# Design review: a minibinder for a DUF1937 domain-containing protein

The binder covers a largely helical surface of a DUF1937 domain-containing protein from Gammaproteobacteria. This surface combines hydrophobic side chains with polar and charged ones, and loops run along its edge. All structures and outcomes here are computed, so each verdict reflects a predicted interface score and not a measured affinity.

Target sequence: MTLYFIACPYSDPDSNIVEMRFQESTKVAAELALKGIATYSQITMTHPINQYLAAEGKKVAWSSIDMEFLKRCDGLIVLTVPGWEKSGGVAAEIQFFKDKNLPVWTYDEFLLEI

Starting binder sequence: NVVDRTADFLGYSDEEREELAERYADFLREYMGIDPDDPVTEEDLIEASYFFMLYESNGGSPDFADFQ

Backbone model:
Amino acid sequence: MTLYFIACPYSDPDSNIVEMRFQESTKVAAELALKGIATYSQITMTHPINQYLAAEGKKVAWSSIDMEFLKRCDGLIVLTVPGWEKSGGVAAEIQFFKDKNLPVWTYDEFLLEI
Amino acid sequence: NVVDRTADFLGYSDEEREELAERYADFLREYMGIDPDDPVTEEDLIEASYFFMLYESNGGSPDFADFQ
């Protein structure tokens, strides 16, 4: 079964923006799950873990963990929320899938294909 | 190549692009354990390129613990 990585910008000095990004990524993951489409929503997985650890004054360097999920995905779905063009994380993810000759879609493009 | 793609994304000048190539070589040695002169797999280079873009997007900080 094809597995898609859902990429979304995350970090922002405004915690309301971080929360909106988490909610949007989770909403997209839910919409695709209802269609029987397998995804890994990176923000949906990591944001609750970050919140749990922050209550204990702890944080995680996600980049090597993220790589293990990236290596196991067959395509990238990019959420084009405001600021996505300037996200270094999203840019690195797009580059990774392009370098592997794997498909990269915006969410809108992806929906047209299904 | 990753140096050019990273420089284009960050809006770097030609001078900054030359400095970026030196930083990439240092990055490979220091953070990836890859000697730029040694043979490496294409997969290893693709992964290193991913991490380099993250590193540069965070201001070239050695503190990877803060990457998101």
């Amino acid at each position: 079964m094809t597995l898609y990585f859902i990429a979304c910008p995350y970090s922002d000095p405004d915690s309301n923006i971080v929360e909106m990004r988490f909610q949007e990524s989770t909403k997209v993951a839910a919409e695709l799950a209802l269609k029987g489409i397998a995804t890994y929503s990176q923000i949906t997985m990591t944001h609750p873990i970050n919140q749990y650890l922050a209550a204990e004054g702890k944080k995680v360097a996600w980049s090597s963990i993220d790589m293990e999920f990236l290596k196991r995905c067959d395509g990238l779905i990019v959420l084009t929320v405001p600021g996505w063009e300037k996200s270094g994380g999203v840019a690195a993810e797009i580059q990774f899938f392009k370098d592997k000759n794997l498909p990269v879609w915006t969410y809108d493009e992806f929906l047209l294909e299904i | 190549n990753v140096v050019d793609r990273t420089a284009d994304f960050l809006g770097y000048s030609d001078e900054e692009r030359e400095e970026l190539a030196e930083r990439y070589a240092d990055f490979l040695r220091e953070y990836m354990g890859i000697d730029p002169d040694d043979p490496v797999t294409e997969e290893d280079l693709i992964e290193a390129s991913y991490f380099f873009m993250l590193y540069e997007s965070n201001g070239g900080s050695p503190d990877f613990a803060d990457f998101q």

At the start, the binder's third helix lies across the target's Met67, Leu70, Ala92 and Phe96. Its first helix reaches the target's stretch from Lys86 to Asp99, while its fourth helix and tail approach the target's Lys59, Trp62 and Tyr10. Every replacement is made in the binder. Each variant is built from, and compared with, the reference, meaning the best design so far.

## The surface from target Ala91 to Lys100

The first variant combines p.Phe9Thr in helix 1 with p.Ala65Leu in helix 4, and predicted affinity is essentially unchanged. Phe9 lies against the target's Lys86, Ser87, Gly88 and Ala91, whereas the smaller threonine only grazes Ala91 and Gln95. Leu65 brushes the target's Ala61, Trp62 and Ser63, and binder Met53 gains packing against target Gln95. Losses and gains may offset each other. The starting design remains the reference.

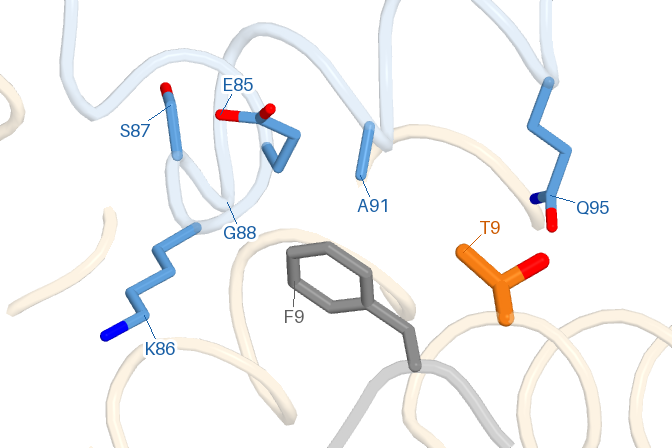
The p.Phe9Thr site near target Lys86, Gly88, Ala91 and Gln95, with the old side chain gray, the new one orange and target residues blue. Dashes in these pictures mark polar contacts in a single prediction; a bond that most other predictions lack is treated as absent in the text.

The next variant repeats p.Phe9Thr and p.Ala65Leu and adds p.Met53Ile in helix 3. The modelled interface improves. Met53 rests on the target's Ala91 and Ala92, while Ile53 rests on Ala92 and Gln95. Thr9 now settles against target Ala91, and Leu65 forms backbone hydrogen bonds with target Trp62 and Ser63. Comparison with the previous variant credits the isoleucine, at least alongside the other two replacements. Its shorter, stiffer side chain may let the binder seat more closely. All three replacements are carried forward.

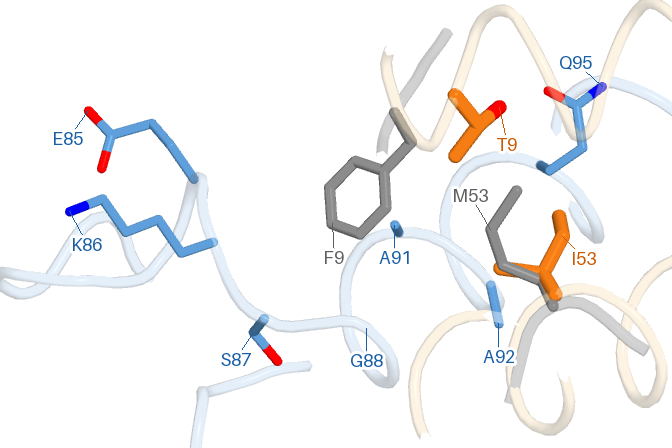
The p.Phe9Thr and p.Met53Ile sites beside target Gly88, Ala91, Ala92 and Gln95.

Together, p.Glu43Asp and p.Ser49Ala in helix 3 are predicted to stabilize the complex. Glu43 barely reaches the target's Lys71, but Asp43 forms a salt bridge with its Lys100. Position 49 stays peripheral, and alanine there may simply favor the helix. In helix 1, Thr6 gains a hydrogen bond to target Gln95, and Thr9 gains packing against it. The salt bridge is a plausible contributor, though neither replacement is tested alone. Both enter the reference.

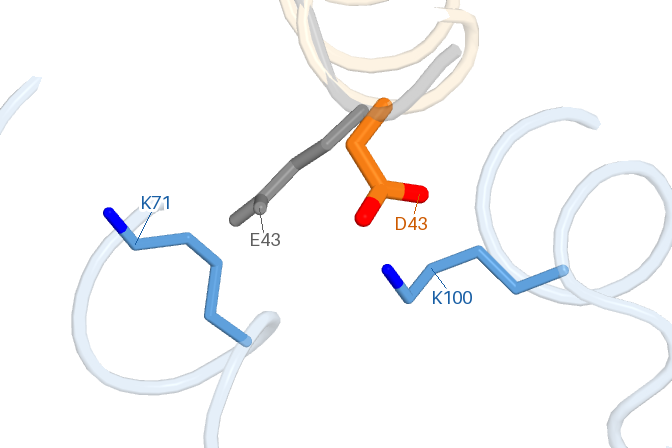
The p.Glu43Asp site with target Lys71 and Lys100.

## Helix 3 and its surroundings

With p.Phe51Ser and p.Leu54Tyr, both in helix 3, predicted affinity is far lower. Phe51 covers the target's Ser63, Ser64 and Met67, but serine hardly reaches Met67. Leu54 sits on target Ala92, whereas tyrosine meets Ser63 instead. The pose shifts, and helix 1 loses its hydrogen bonding to target Gln95 and packing against Asp99. Removing one large hydrophobic group while enlarging its neighbor probably spoils the fit. The reference stands.

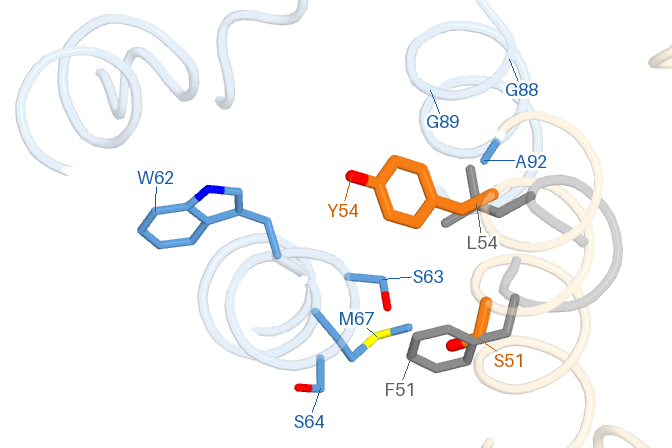
The p.Phe51Ser and p.Leu54Tyr sites facing target Ser63, Ser64, Met67 and Ala92.

The conservative p.Asp26Glu in helix 2 is inferior by the score and is dropped. Neither side chain makes steady contact with the target. Binder Arg5 gains packing against target Gln95, while the Thr6 hydrogen bond and Thr9 packing there disappear. The contacts do not explain how this remote replacement acts.

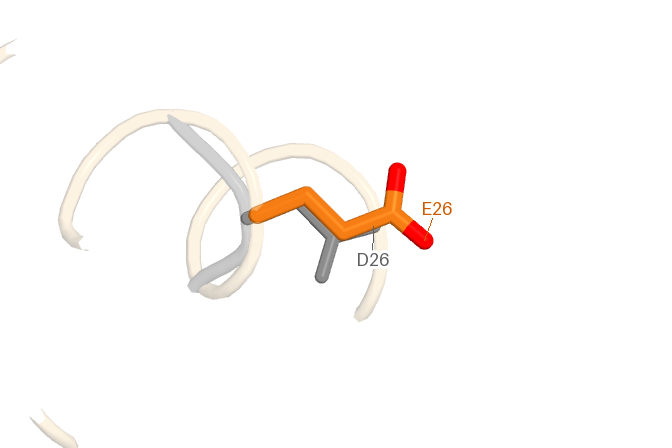
The p.Asp26Glu site, with no target residue close enough to draw.

Combining p.Glu47Phe and p.Ala49Pro in helix 3 with p.Phe67Leu in the tail is predicted to impair binding severely. Phe47 extends the glutamate's contact with target Met67 to Lys71 and Phe96. However, Leu67 gives up the phenylalanine's packing on target Gly88 and Gly89, and the Asp43 salt bridge to target Lys100 is lost. Pro49, like the alanine, is peripheral, but it lacks a backbone amide hydrogen and could distort the helix. The blame cannot be divided, and none of the three is kept.

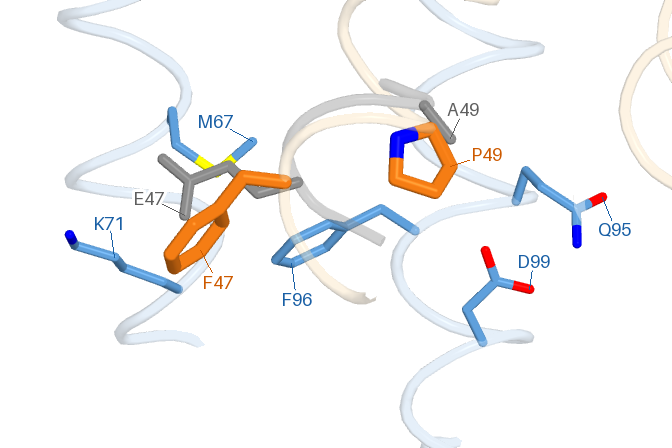
The p.Glu47Phe and p.Ala49Pro sites near target Met67, Lys71, Phe96 and Asp99.

For p.Ile46Val, alone in helix 3, the modelled interface deteriorates. Valine keeps the isoleucine's target partners, Phe96, Asp99 and Lys100, but has one carbon fewer with which to fill the space among them. Helix 1 also loses packing against target Asp99 and Gln95, along with the Thr6 hydrogen bond. A looser fit is a reasonable inference, and Ile46 stays.

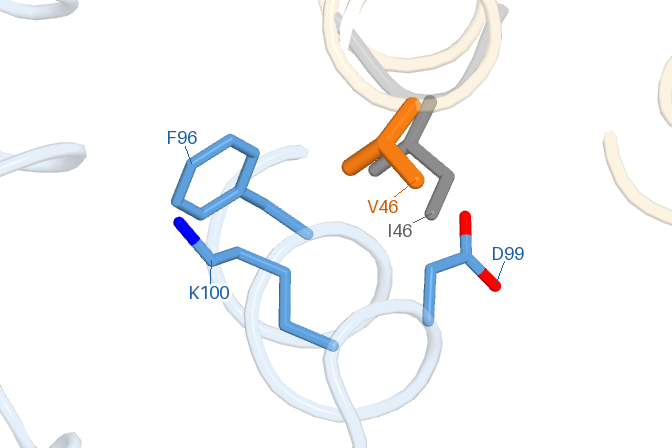
The p.Ile46Val site against target Phe96, Asp99 and Lys100.

A variant carrying p.Arg5Leu in helix 1 and p.Glu47Asn in helix 3 is predicted to destabilize the complex greatly. Leucine packs against target Gln95 but cannot reproduce the arginine's salt bridge to Asp99. Asn47 still touches target Met67, as the glutamate does. The bridge from Asp43 to target Lys100 also disappears. Lost charge pairing is a likely cause, although the replacements are not separated. Both are discarded.

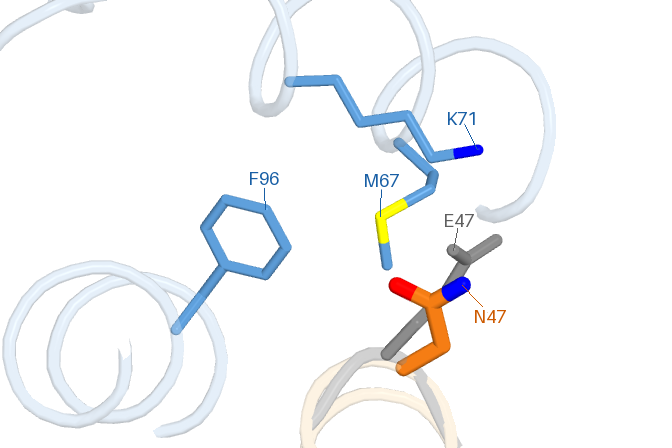
The p.Glu47Asn site with target Met67, Lys71 and Phe96.

Back in helix 3, p.Ile46Thr gives lower predicted affinity. Threonine also retains target Phe96, Asp99 and Lys100 as partners, and the same helix 1 contacts vanish as with valine, although Ile53 gains packing on target Ala91. Since the nonpolar valine also falls short, reduced size explains the two results better than polarity alone. The reference keeps isoleucine.

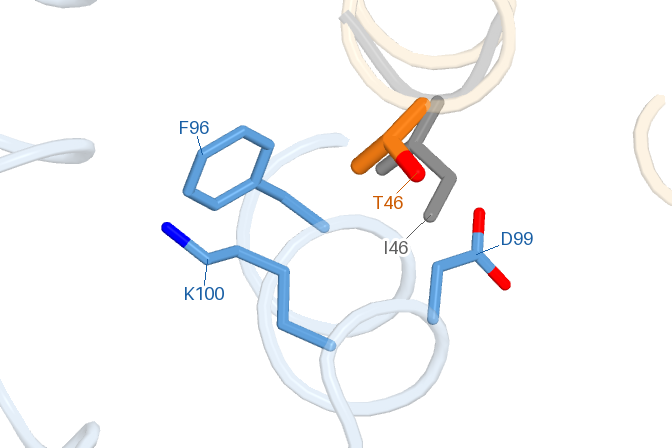
The p.Ile46Thr site against target Phe96, Asp99 and Lys100.

## Helix 3, helix 4 and the tail

The pair p.Tyr50Ile, in helix 3, and p.Gln68Met, at the end of the tail, is far inferior by the score. No reliable pose emerges, so only the old contacts can be read. Binder Tyr50 spans the target's Met67, Leu70, Ala92, Glu93 and Phe96. Binder Gln68 lies against target Tyr10 and Trp62 and hydrogen-bonds to target Thr46 and Asn50. Isoleucine lacks the ring's reach and methionine lacks the amide, so either loss could matter. Neither is adopted.

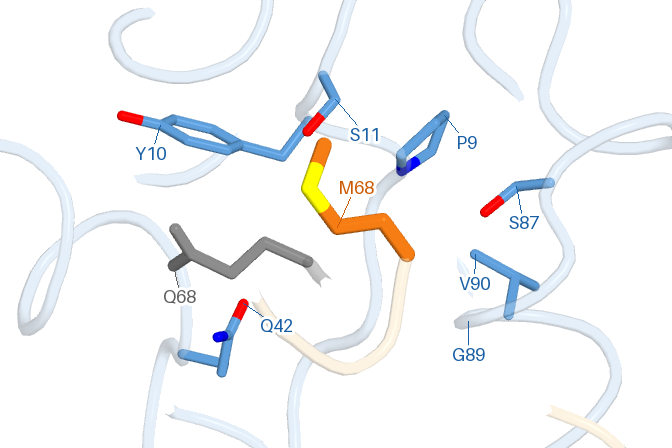
The p.Gln68Met site near target Tyr10, Ser11 and Gln42, with the variant laid onto the reference pose.

Predicted affinity is far lower with p.Leu54Glu and p.Ser57Asp in helix 3 plus p.Leu65Asn in helix 4. The model cannot place this binder with confidence. In the reference, Leu54 covers target Ala92, Ser57 skims Gly88, and Leu65 bonds through its backbone to Trp62 and Ser63. Carboxylates beside the target's alanine and glycine could be costly to bury, but this is conjecture without a pose. The reference is unchanged.

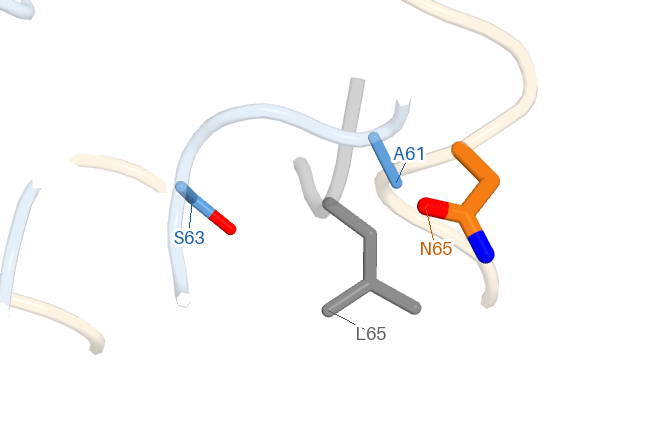
The p.Leu65Asn site beside target Ala61 and Ser63, with the variant laid onto the reference pose.

When p.Ser57Pro in helix 3 accompanies p.Phe67Tyr in the tail, the modelled interface deteriorates sharply. Neither new residue holds a steady contact, so the packing of Phe67 on target Gly88 and Gly89 is gone, as is the serine's light touch on Gly88. The backbone bonds from Leu65 to target Trp62 and Ser63 are also lost. Proline may redirect the chain, or the added hydroxyl may fit poorly against the glycines. The variant is set aside.

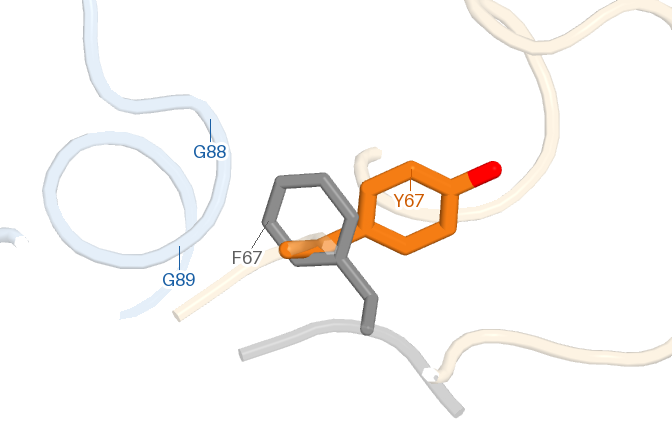
The p.Phe67Tyr site with target Gly88 and Gly89.

In helix 4, p.Phe64Tyr with p.Leu65Ile is predicted to impair binding. Phe64 only grazes target Ser63, while Tyr64 packs against Lys59 and hydrogen-bonds to it. Ile65, however, loses the leucine's backbone bonds to target Trp62 and Ser63, even as binder Asp66 gains one to Ser63. Branching next to the backbone may disfavor the earlier geometry, but the isoleucine is not tested alone. Neither replacement is retained.

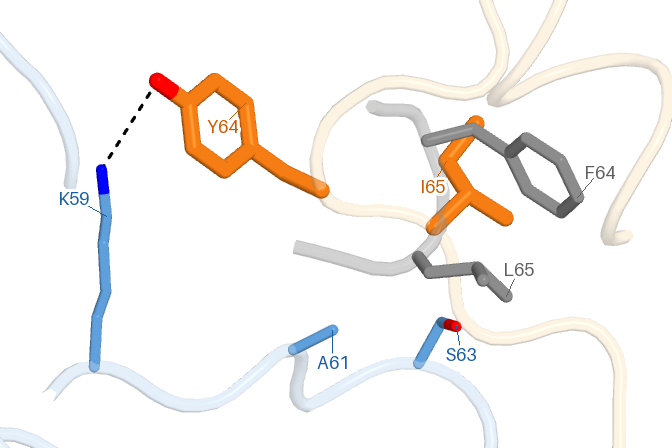
The p.Phe64Tyr and p.Leu65Ile sites near target Lys59, Ala61 and Ser63.

Pairing p.Phe51Gln in helix 3 with p.Gln68Asn in the tail is predicted to destabilize the complex markedly. Gln51 trades broad packing on target Ser63, Ser64 and Met67 for a hydrogen bond to Ser63. Asn68 leaves the glutamine's site by target Tyr10, Trp62, Thr46 and Asn50 and merely brushes Ser64. The shorter amide may be unable to reach its partners. Both polar substitutes at position 51 forfeit packing, though each comes with another replacement. The reference holds.

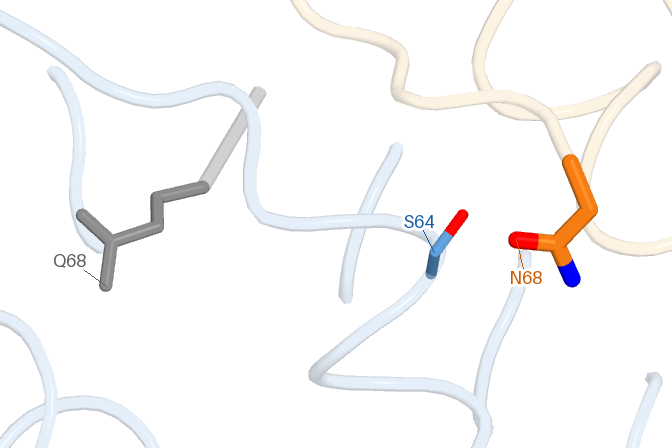
The p.Gln68Asn site near target Ser64, with the old binder laid onto the new pose.

## Contacts at target Gln95 and Lys59

In helix 1, p.Thr6Ser with p.Thr9Leu leaves predicted affinity far lower. Both reference threonines hydrogen-bond to target Gln95, and Thr9 also packs against it and Ala91. Ser6 barely reaches Gln95, while Leu9 packs there but has no hydroxyl to offer. Threonine's combination of a hydroxyl and a methyl group appears to suit this spot, although the two positions are not separated. Both threonines stay.

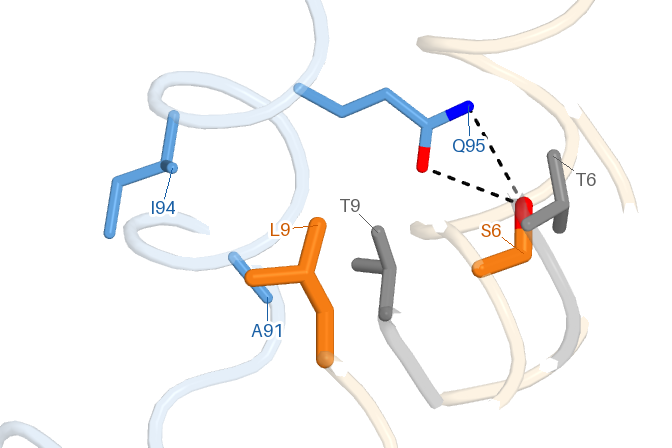
The p.Thr6Ser and p.Thr9Leu sites facing target Ala91, Ile94 and Gln95.

The single replacement p.Asp66Tyr in helix 4 is superior by the score. Binder Asp66 forms a salt bridge with target Lys59 in the starting design, but in the reference it only grazes Lys59 and Ala61. Tyrosine packs against the target's Lys59, Val60 and Ala61. Its ring probably gains by covering the lysine's aliphatic stem and the neighboring loop, at little cost in charge pairing. The replacement is carried forward.

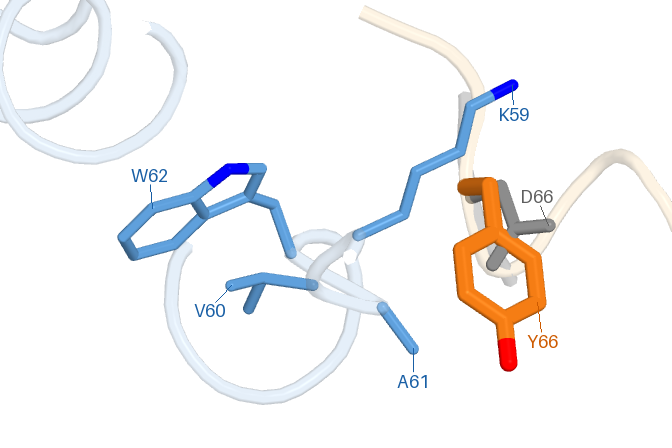
The p.Asp66Tyr site against target Lys59, Val60, Ala61 and Trp62.

## The interface as a whole

The best design carries p.Phe9Thr, p.Glu43Asp, p.Ser49Ala, p.Met53Ile, p.Ala65Leu and p.Asp66Tyr. It is far superior to the start by the score, and its interface is predicted with confidence.

Final binder sequence: NVVDRTADTLGYSDEEREELAERYADFLREYMGIDPDDPVTEDDLIEAAYFFILYESNGGSPDFLYFQ

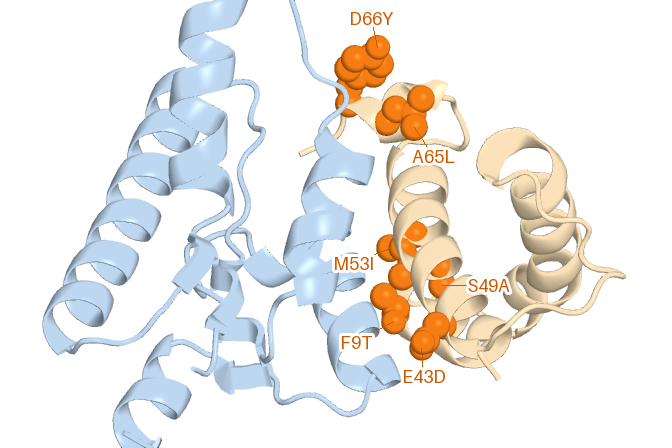
The final complex, with the target pale blue, the binder pale orange and side chains that differ from the start as orange spheres.

The predictions favor a hydrophobic face on binder helix 3. Ile46 fills the space by target Phe96, Tyr50 and Phe51 cover the region around target Met67, and Ile53 and Leu54 rest on target Ala92. Beside this face, they favor matched polar groups: binder Arg5 for target Asp99, Asp43 for target Lys100, and threonines at positions 6 and 9 for target Gln95.

At the binder's C-terminal end, the favored arrangement has Leu65 bonding through its backbone to target Trp62 and Ser63, Tyr66 on the target's Lys59 loop, Phe67 on target Gly88, and Gln68 reaching target Thr46 and Asn50. The clearest single-replacement evidence supports isoleucine at 46 and 53 and tyrosine at 66, while most other preferences come from combined replacements.

The predictions argue against shrinking position 46. With less certainty about the individual cause, they also disfavor removing the aromatic rings at 50 and 51, putting prolines in helix 3, placing acids at 54 and 57, and altering the glutamine that ends the tail.